Client: What is the target, and where does the binder sit on it?

Consultant: It is a bacterial DUF4357 domain-containing protein, possibly just one domain of it. The site spans strands and loops, mixing hydrophobic side chains with charged and polar ones.

Client: The binder is a nanobody, numbered sequentially along its chain. Here are the sequences.

Target: MCKTFGYFVFSKPKDTVMICDDMLYFKNIMCKRVENGFLVLKGNEVARKYYDYVSSSVKKVIENAKVDDNGILLEDMFFASASSAGSFITGNSVNGLISWKNKSGINLKELI

Starting nanobody: EVQLVESGGGLVQAGGSLRLSCVASGIGSDLDYMAWYRQPPGNERDWVATIRGDRTGYADSVKGRFTVSRDNAKNTLYLQMNSLEPEDTATYYCWDTQNPIWGQGTLVTVSS

Predicted structure:
Amino acid sequence: MCKTFGYFVFSKPKDTVMICDDMLYFKNIMCKRVENGFLVLKGNEVARKYYDYVSSSVKKVIENAKVDDNGILLEDMFFASASSAGSFITGNSVNGLISWKNKSGINLKELI
Amino acid sequence: EVQLVESGGGLVQAGGSLRLSCVASGIGSDLDYMAWYRQPPGNERDWVATIRGDRTGYADSVKGRFTVSRDNAKNTLYLQMNSLEPEDTATYYCWDTQNPIWGQGTLVTVSS
């Protein structure tokens, strides 16, 4: 990984350098994998309605998020977990490890 | 397979206007979920505007100056750029969020 915040995580299955793509996609929403979490990028649509079983911490994040009248995120938002990032954009409980995928369609679970 | 071709860039004086075009083609192409990004020289791509159905969103730096629109009959996305500033100098890309692909970009240079 990855160039985000200057971080490069070295893991080599067969070669000497693992070059990570730090962009992840779920429901065509982009987030960036960073050193200690996940950054849901501005310009993406986020949920306007949240199911009751979504965690109170995610609901608190949406209350403070800078979102325009059309549901478009105006600032990048940091999440400590992939599942919280996924819940933020969908308004639903999600398994972030299998929901977020890289550009090749590989689940986050296989990238960590 | 979707392909995106941007055009309409060029050299313009500060305070001027340009209209960028992005023609989408290929099986499964449509303009329902599109965005414009820009990459200033030596910097990362940054979000400019999003269109999702009849909803639009704009980065604060361009709000009120730029307008995203589309013509479904021509399968073309537009970015009308008014009151251009030197800081708007960048390569502009369209982005299909339903088929996450980038176009080749079109260079806009704003001179003072």

How does it engage the site?

Consultant: All structures and binding effects here are computed, and none has been checked by experiment. The nanobody's framework meets target Met30, Lys42, Lys66, Ile72 and Leu74. CDR2 reaches target Gly43, Glu45 and Asn70, while CDR3 lies against Tyr25 and Met30. Each variant is compared with the parent, the best design up to that point.

Client: What happens with Arg52 to His and Gly57 to Lys, in CDR2?

Consultant: This variant is expected to be a much weaker binder. Arg52 forms a salt bridge with target Glu45, which a shorter, mostly neutral histidine would struggle to replace. Lysine also adds bulk where Gly57 grazes target Asp68 and Ile72. No reliable pose emerges, so either mutation could be responsible.

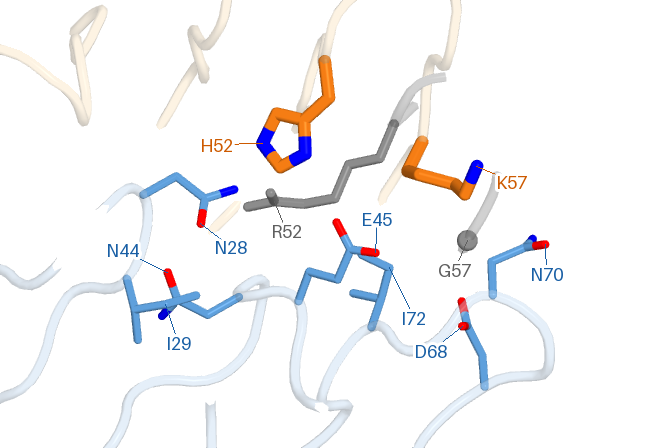
Arg52 to His and Gly57 to Lys near target Glu45, Asp68 and Ile72, with old side chains gray, new ones orange and target residues blue. The close-ups each come from a single predicted structure, whose polar contacts are dashed; the text follows the consensus of the predictions, so the two can differ.

Client: And Arg55 to Lys with Tyr58 to Arg, in the same loop?

Consultant: Predicted binding is about unchanged, so the parent stays. Lys55 still rests against target Asn70, but loses arginine's hydrogen bond to that backbone and its salt bridge with Glu45. Those bonds appear dispensable here. Position 58 only brushes target Leu74 either way.

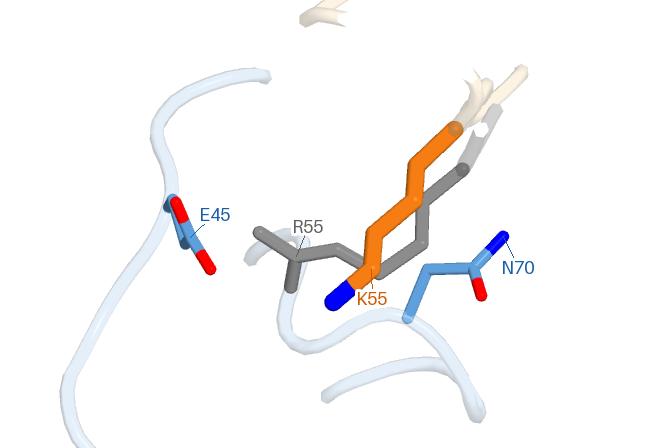
Arg55 to Lys beside target Glu45 and Asn70.

Client: What about Arg55 to Glu with Tyr58 to Trp?

Consultant: A far weaker binder is expected, with no dependable pose. Glutamate would put a negative charge near target Glu45, so repulsion is plausible, though the bulky tryptophan near Leu74 may also contribute.

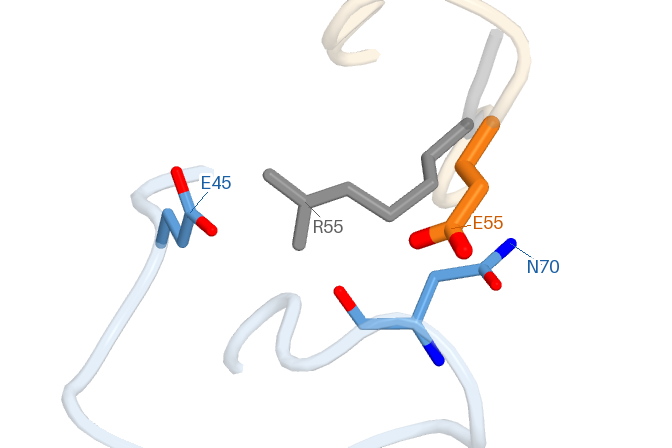
Arg55 to Glu near target Glu45 and Asn70, with the variant laid onto the parent's pose.

Client: How does Gln98 to Asp fare in CDR3?

Consultant: It is expected to be a much weaker binder. Gln98 only skims target Asn28, yet with aspartate the model cannot place the nanobody with confidence. So light a contact does not explain the drop.

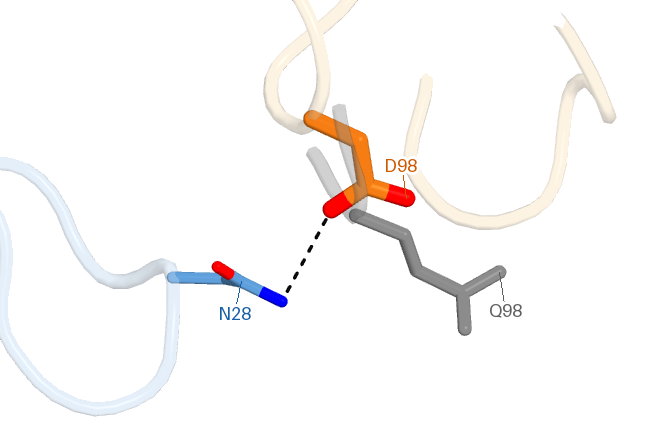
Gln98 to Asp near target Asn28.

Client: What do Thr56 to Leu and Gly57 to Ser do in CDR2?

Consultant: They are expected to make a stronger binder, which becomes the parent. Where glycine hardly reached the target, Ser57 hydrogen-bonds to Asp68 and Asn70 and nestles against Ile72. Position 56 keeps its backbone hydrogen bond to Asn70, while Arg55 loses its bridge to Glu45. The small hydroxyl side chain seems suited to this polar loop, but its effect cannot be separated from leucine's.

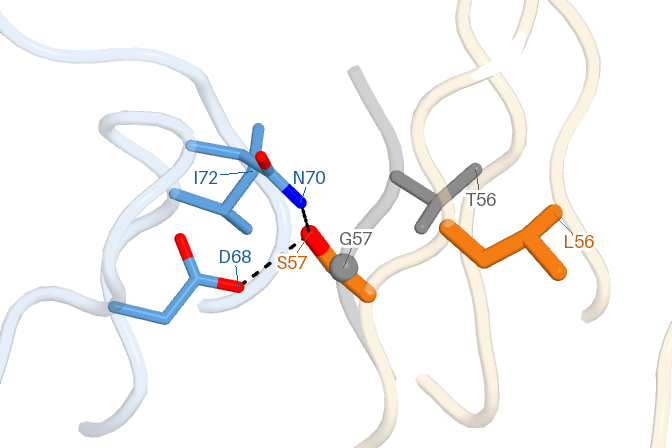
Thr56 to Leu and Gly57 to Ser beside target Asp68, Asn70 and Ile72.

Client: And Arg52 to Lys alone?

Consultant: Again a stronger binder is expected, and the mutation is carried forward. Both residues form a salt bridge with target Glu45. The slimmer lysine may fit more easily, but the contacts do not show why it is favored.

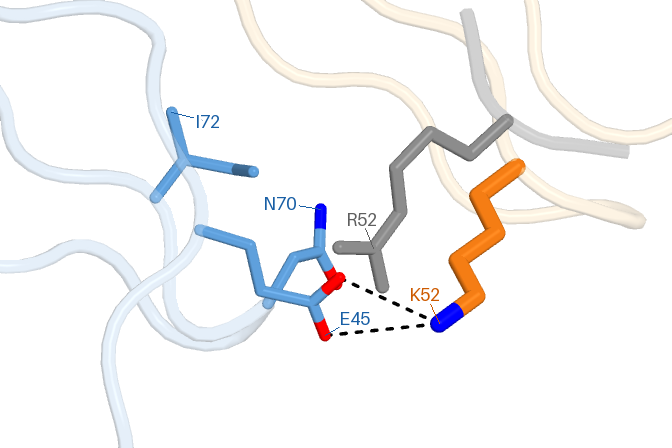
Arg52 to Lys with target Glu45, Asn70 and Ile72.

Client: What about Arg55 to Tyr?

Consultant: This one is expected to be a weaker binder. Tyrosine keeps the contact with target Asn70 and removes a positive charge close to target Arg48, which might seem helpful. However, the pose shifts, suggesting that the rigid ring fits less well than a flexible chain.

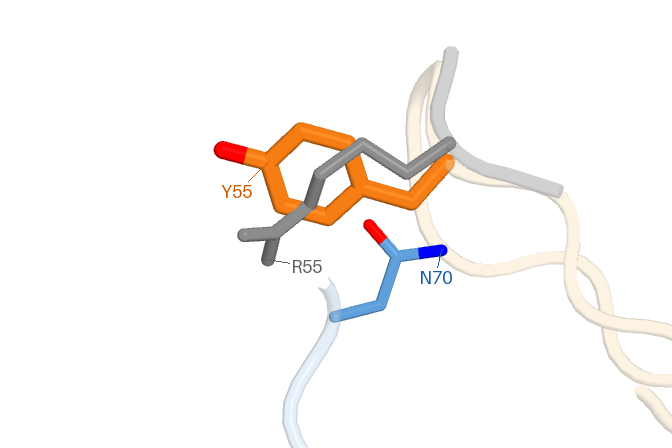
Arg55 to Tyr beside target Asn70.

Client: How about Pro100 to Leu in CDR3?

Consultant: The prediction is a stronger binder, and it takes over as parent. Proline only grazes target Asn28, whereas leucine lies against both Asn28 and Tyr25. The nanobody's Trp95 also regains contact with Tyr25. A longer hydrophobic side chain probably covers that aromatic ring better.

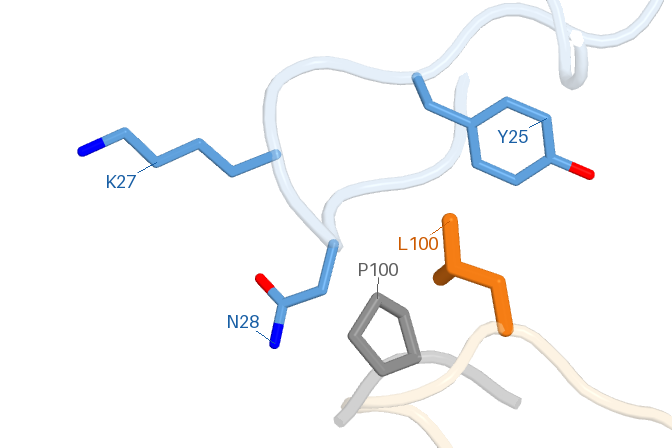
Pro100 to Leu near target Tyr25, Lys27 and Asn28.

Client: And Tyr58 to Phe with Leu100 to Phe?

Consultant: The pair is expected to give a weaker binder. Phe100 meets target Tyr25 and Asn28 as leucine does, and position 58 still just brushes Leu74. Elsewhere, the nanobody's Thr50 gains a hydrogen bond to the target Gly43 backbone, and Lys52 settles against Glu45. These contacts leave the decline unexplained.

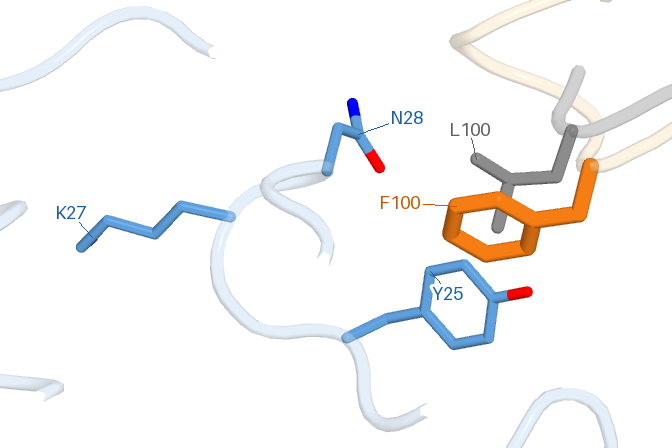
Leu100 to Phe near target Tyr25, Lys27 and Asn28.

Client: What does Tyr33 to Leu do in CDR1?

Consultant: It is expected to bind about as well as the parent, which is retained. Tyrosine lightly touches target Asn28 and Glu45, while leucine makes no lasting contact. The Thr50 bond to target Gly43 appears here too. The ring seems to contribute little.

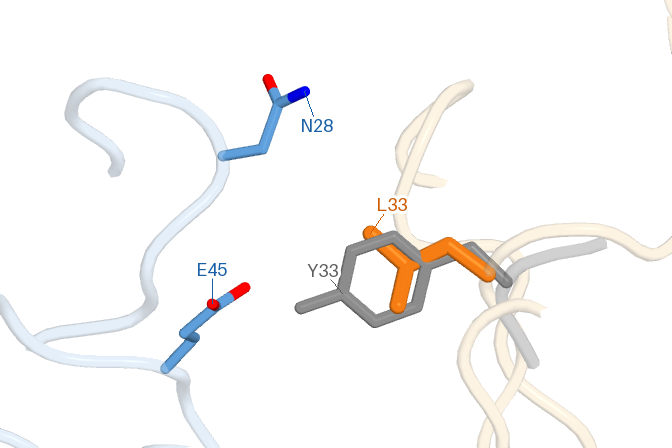
Tyr33 to Leu near target Asn28 and Glu45.

Client: What about Ser29 to Asp in CDR1 with Gln98 to Asp?

Consultant: Together they are expected to make a stronger binder, and both join the parent. Position 29 stays off the target, and Asp98 gains only a glancing contact with Asn28. Nearby, the nanobody's Thr97 now meets target Asn28 and Trp102 meets Met30, while Arg55 no longer sits close to target Arg48. The benefit may therefore be indirect. Gln98 to Asp alone fared badly in an earlier parent, so its effect seems to depend on context.

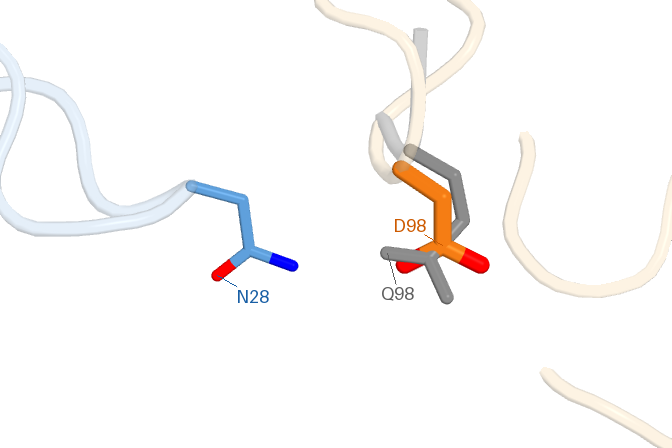
Gln98 to Asp beside target Asn28.

Client: And Lys52 to Ala with Leu100 to Asn?

Consultant: Expect a much weaker binder, with no trustworthy pose. Alanine cannot form the bridge to target Glu45. Polar asparagine replaces a leucine that covers target Tyr25 and Asn28 and, in this parent, makes a backbone hydrogen bond to Lys103. Either change could be costly.

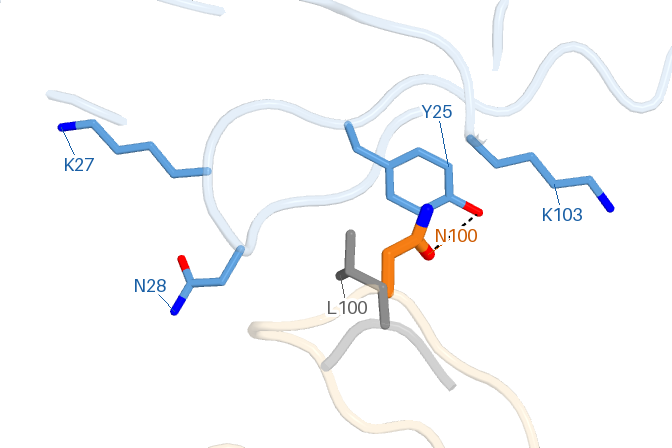
Leu100 to Asn near target Tyr25, Lys27, Asn28 and Lys103.

Client: How do Ser57 to Thr and Leu100 to Phe compare?

Consultant: That variant is expected to be a far weaker binder. Thr57 keeps the hydrogen bonds to target Asp68 and Asn70 and presses against Asp68 as well as Ile72. Phe100 still meets Tyr25 and Asn28, but its backbone bond to Lys103 gives way to packing. New contacts also form with target Gly43 and Glu45. Crowding by the larger side chains is possible, but the contacts do not account for so large a loss.

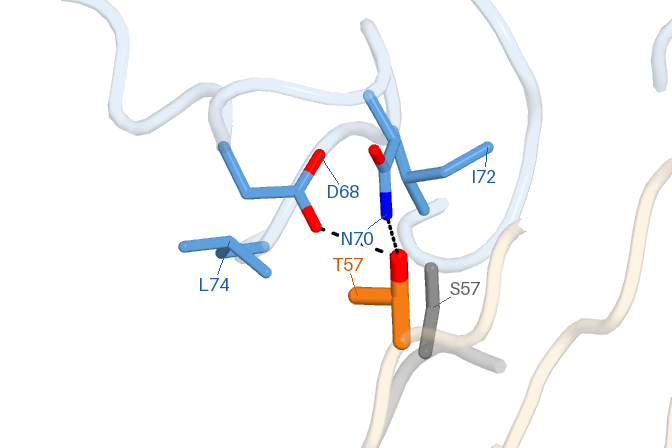
Ser57 to Thr among target Asp68, Asn70, Ile72 and Leu74.

Client: What about Ser57 to Tyr with Ile101 to Lys in CDR3?

Consultant: A much weaker binder is expected, and its placement is uncertain. Tyrosine is probably too large for serine's niche among target Asp68, Asn70 and Ile72. Ile101 has no stable target contact, but lysine there could disturb its own loop.

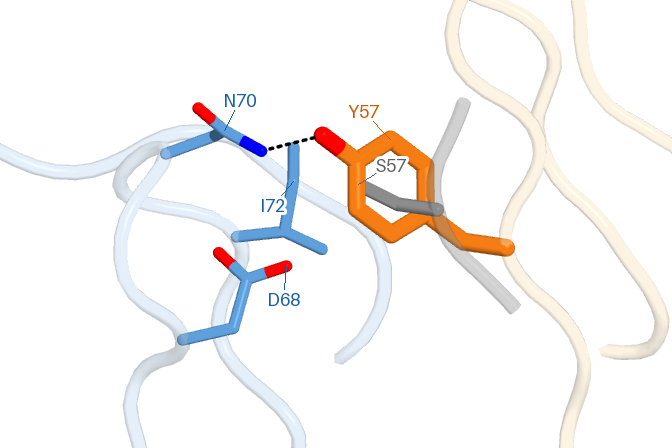
Ser57 to Tyr near target Asp68, Asn70 and Ile72.

Client: And Tyr33 to Phe with Lys52 to Asn?

Consultant: These are expected to yield a weaker binder. Phe33 still skims target Asn28 and Glu45, though no longer Ile72. Neutral Asn52 scarcely reaches Glu45, and the salt bridge is gone. That is the likelier cause, since position 33 tolerated leucine.

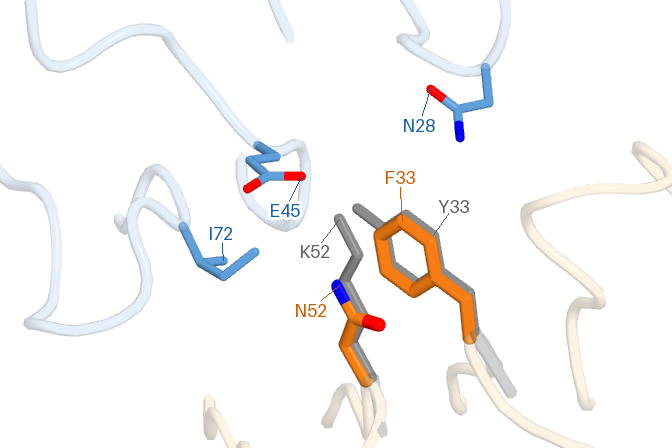
Tyr33 to Phe and Lys52 to Asn near target Asn28, Glu45 and Ile72.

Client: What happens with Leu100 to Asp and Ile101 to Val?

Consultant: The result is expected to be a much weaker binder. Asp100 loses leucine's contacts with target Tyr25, Asn28 and Lys103. The nanobody's Trp95 also lets go of Tyr25, and Trp102 of Met30. Position 101 stays off the target either way, so a short, charged residue at this hydrophobic patch is the main suspect.

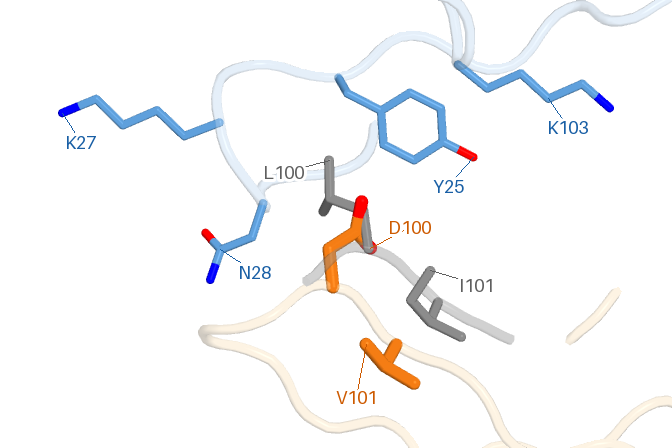
Leu100 to Asp and Ile101 to Val near target Tyr25, Lys27, Asn28 and Lys103.

Client: How about Arg55 to Tyr with Asp98 to Asn?

Consultant: It is expected to be a weaker binder. Position 55 still touches target Asn70, and position 98 still grazes Asn28, so the contacts offer no explanation. The result agrees with the earlier decline for Tyr55 alone, although losing aspartate's charge may matter too.

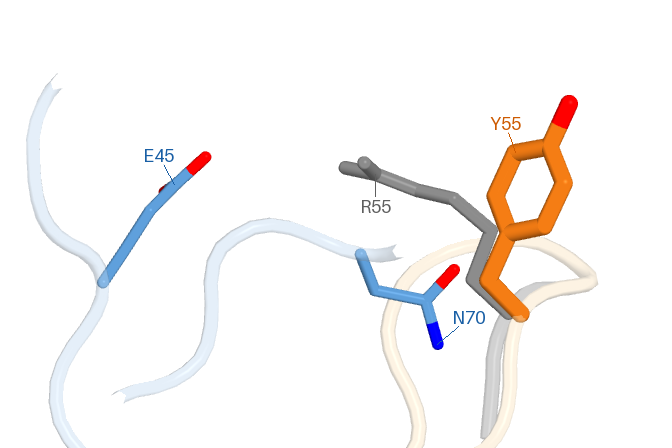
Arg55 to Tyr near target Glu45 and Asn70.

Client: And Leu56 to Trp with Ile101 to Thr?

Consultant: Here too, a weaker binder is expected. Trp56 keeps the backbone hydrogen bond to target Asn70 without adding a contact, and Thr101, like isoleucine, has no steady hold on the target. The cause is not evident at the interface.

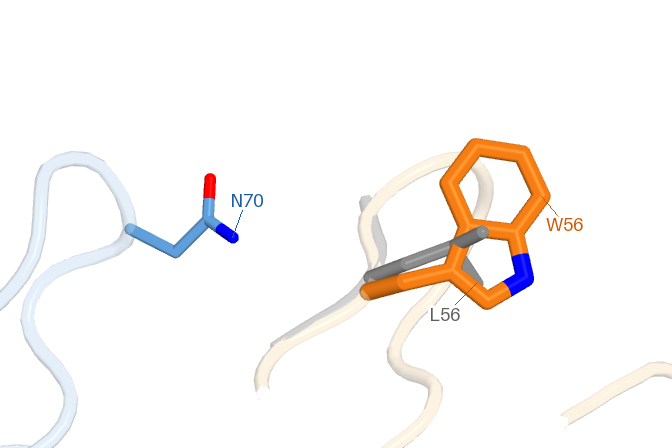
Leu56 to Trp beside target Asn70.

Client: Which design comes out best overall?

Consultant: The one carrying Ser29 to Asp, Arg52 to Lys, Thr56 to Leu, Gly57 to Ser, Gln98 to Asp and Pro100 to Leu. It is expected to be a much stronger binder than the starting nanobody, and its interface is modeled with confidence.

Final nanobody: EVQLVESGGGLVQAGGSLRLSCVASGIGDDLDYMAWYRQPPGNERDWVATIKGDRLSYADSVKGRFTVSRDNAKNTLYLQMNSLEPEDTATYYCWDTDNLIWGQGTLVTVSS

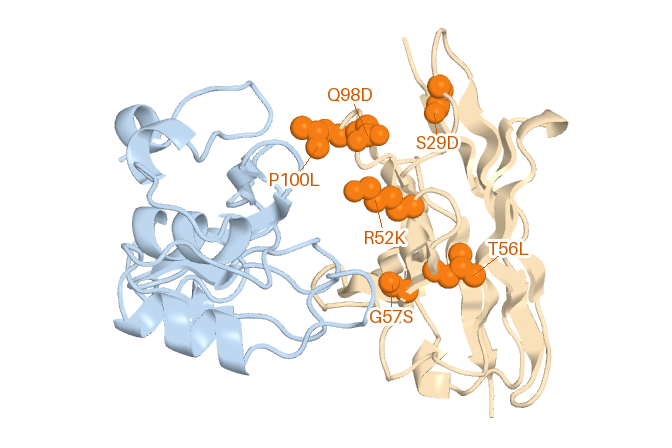
The final complex, with the target pale blue, the nanobody pale orange and side chains that differ from the start as orange spheres.

Client: So what does this target want from a binder?

Consultant: In CDR2, the predictions favor a positive charge at 52 facing target Glu45, preferably lysine. They favor a small hydrogen-bonding serine at 57 for target Asp68 and Asn70. Position 56 holds Asn70 through its backbone, and 55 suits a flexible arginine or lysine.

Around CDR3, they favor leucine at 100, which joins Trp95, Thr97 and Trp102 in covering target Tyr25, Asn28 and Met30. Asp29 and Asp98 are supported only as a pair.

The framework supplies the rest, though no variant probes it. Its Tyr37 meets target Met30, and Trp47 lies across target Lys42, Gly43, Ile72 and Leu74. Its acidic Glu44 and Asp46 pair with target Lys32 and Lys42, respectively.

The predictions argue against losing the charge at 52, putting tyrosine or glutamate at 55, enlarging 57 beyond serine, or replacing Leu100 with a polar, acidic or aromatic residue. Most of these warnings come from paired mutations, so the blame on any one position remains an inference.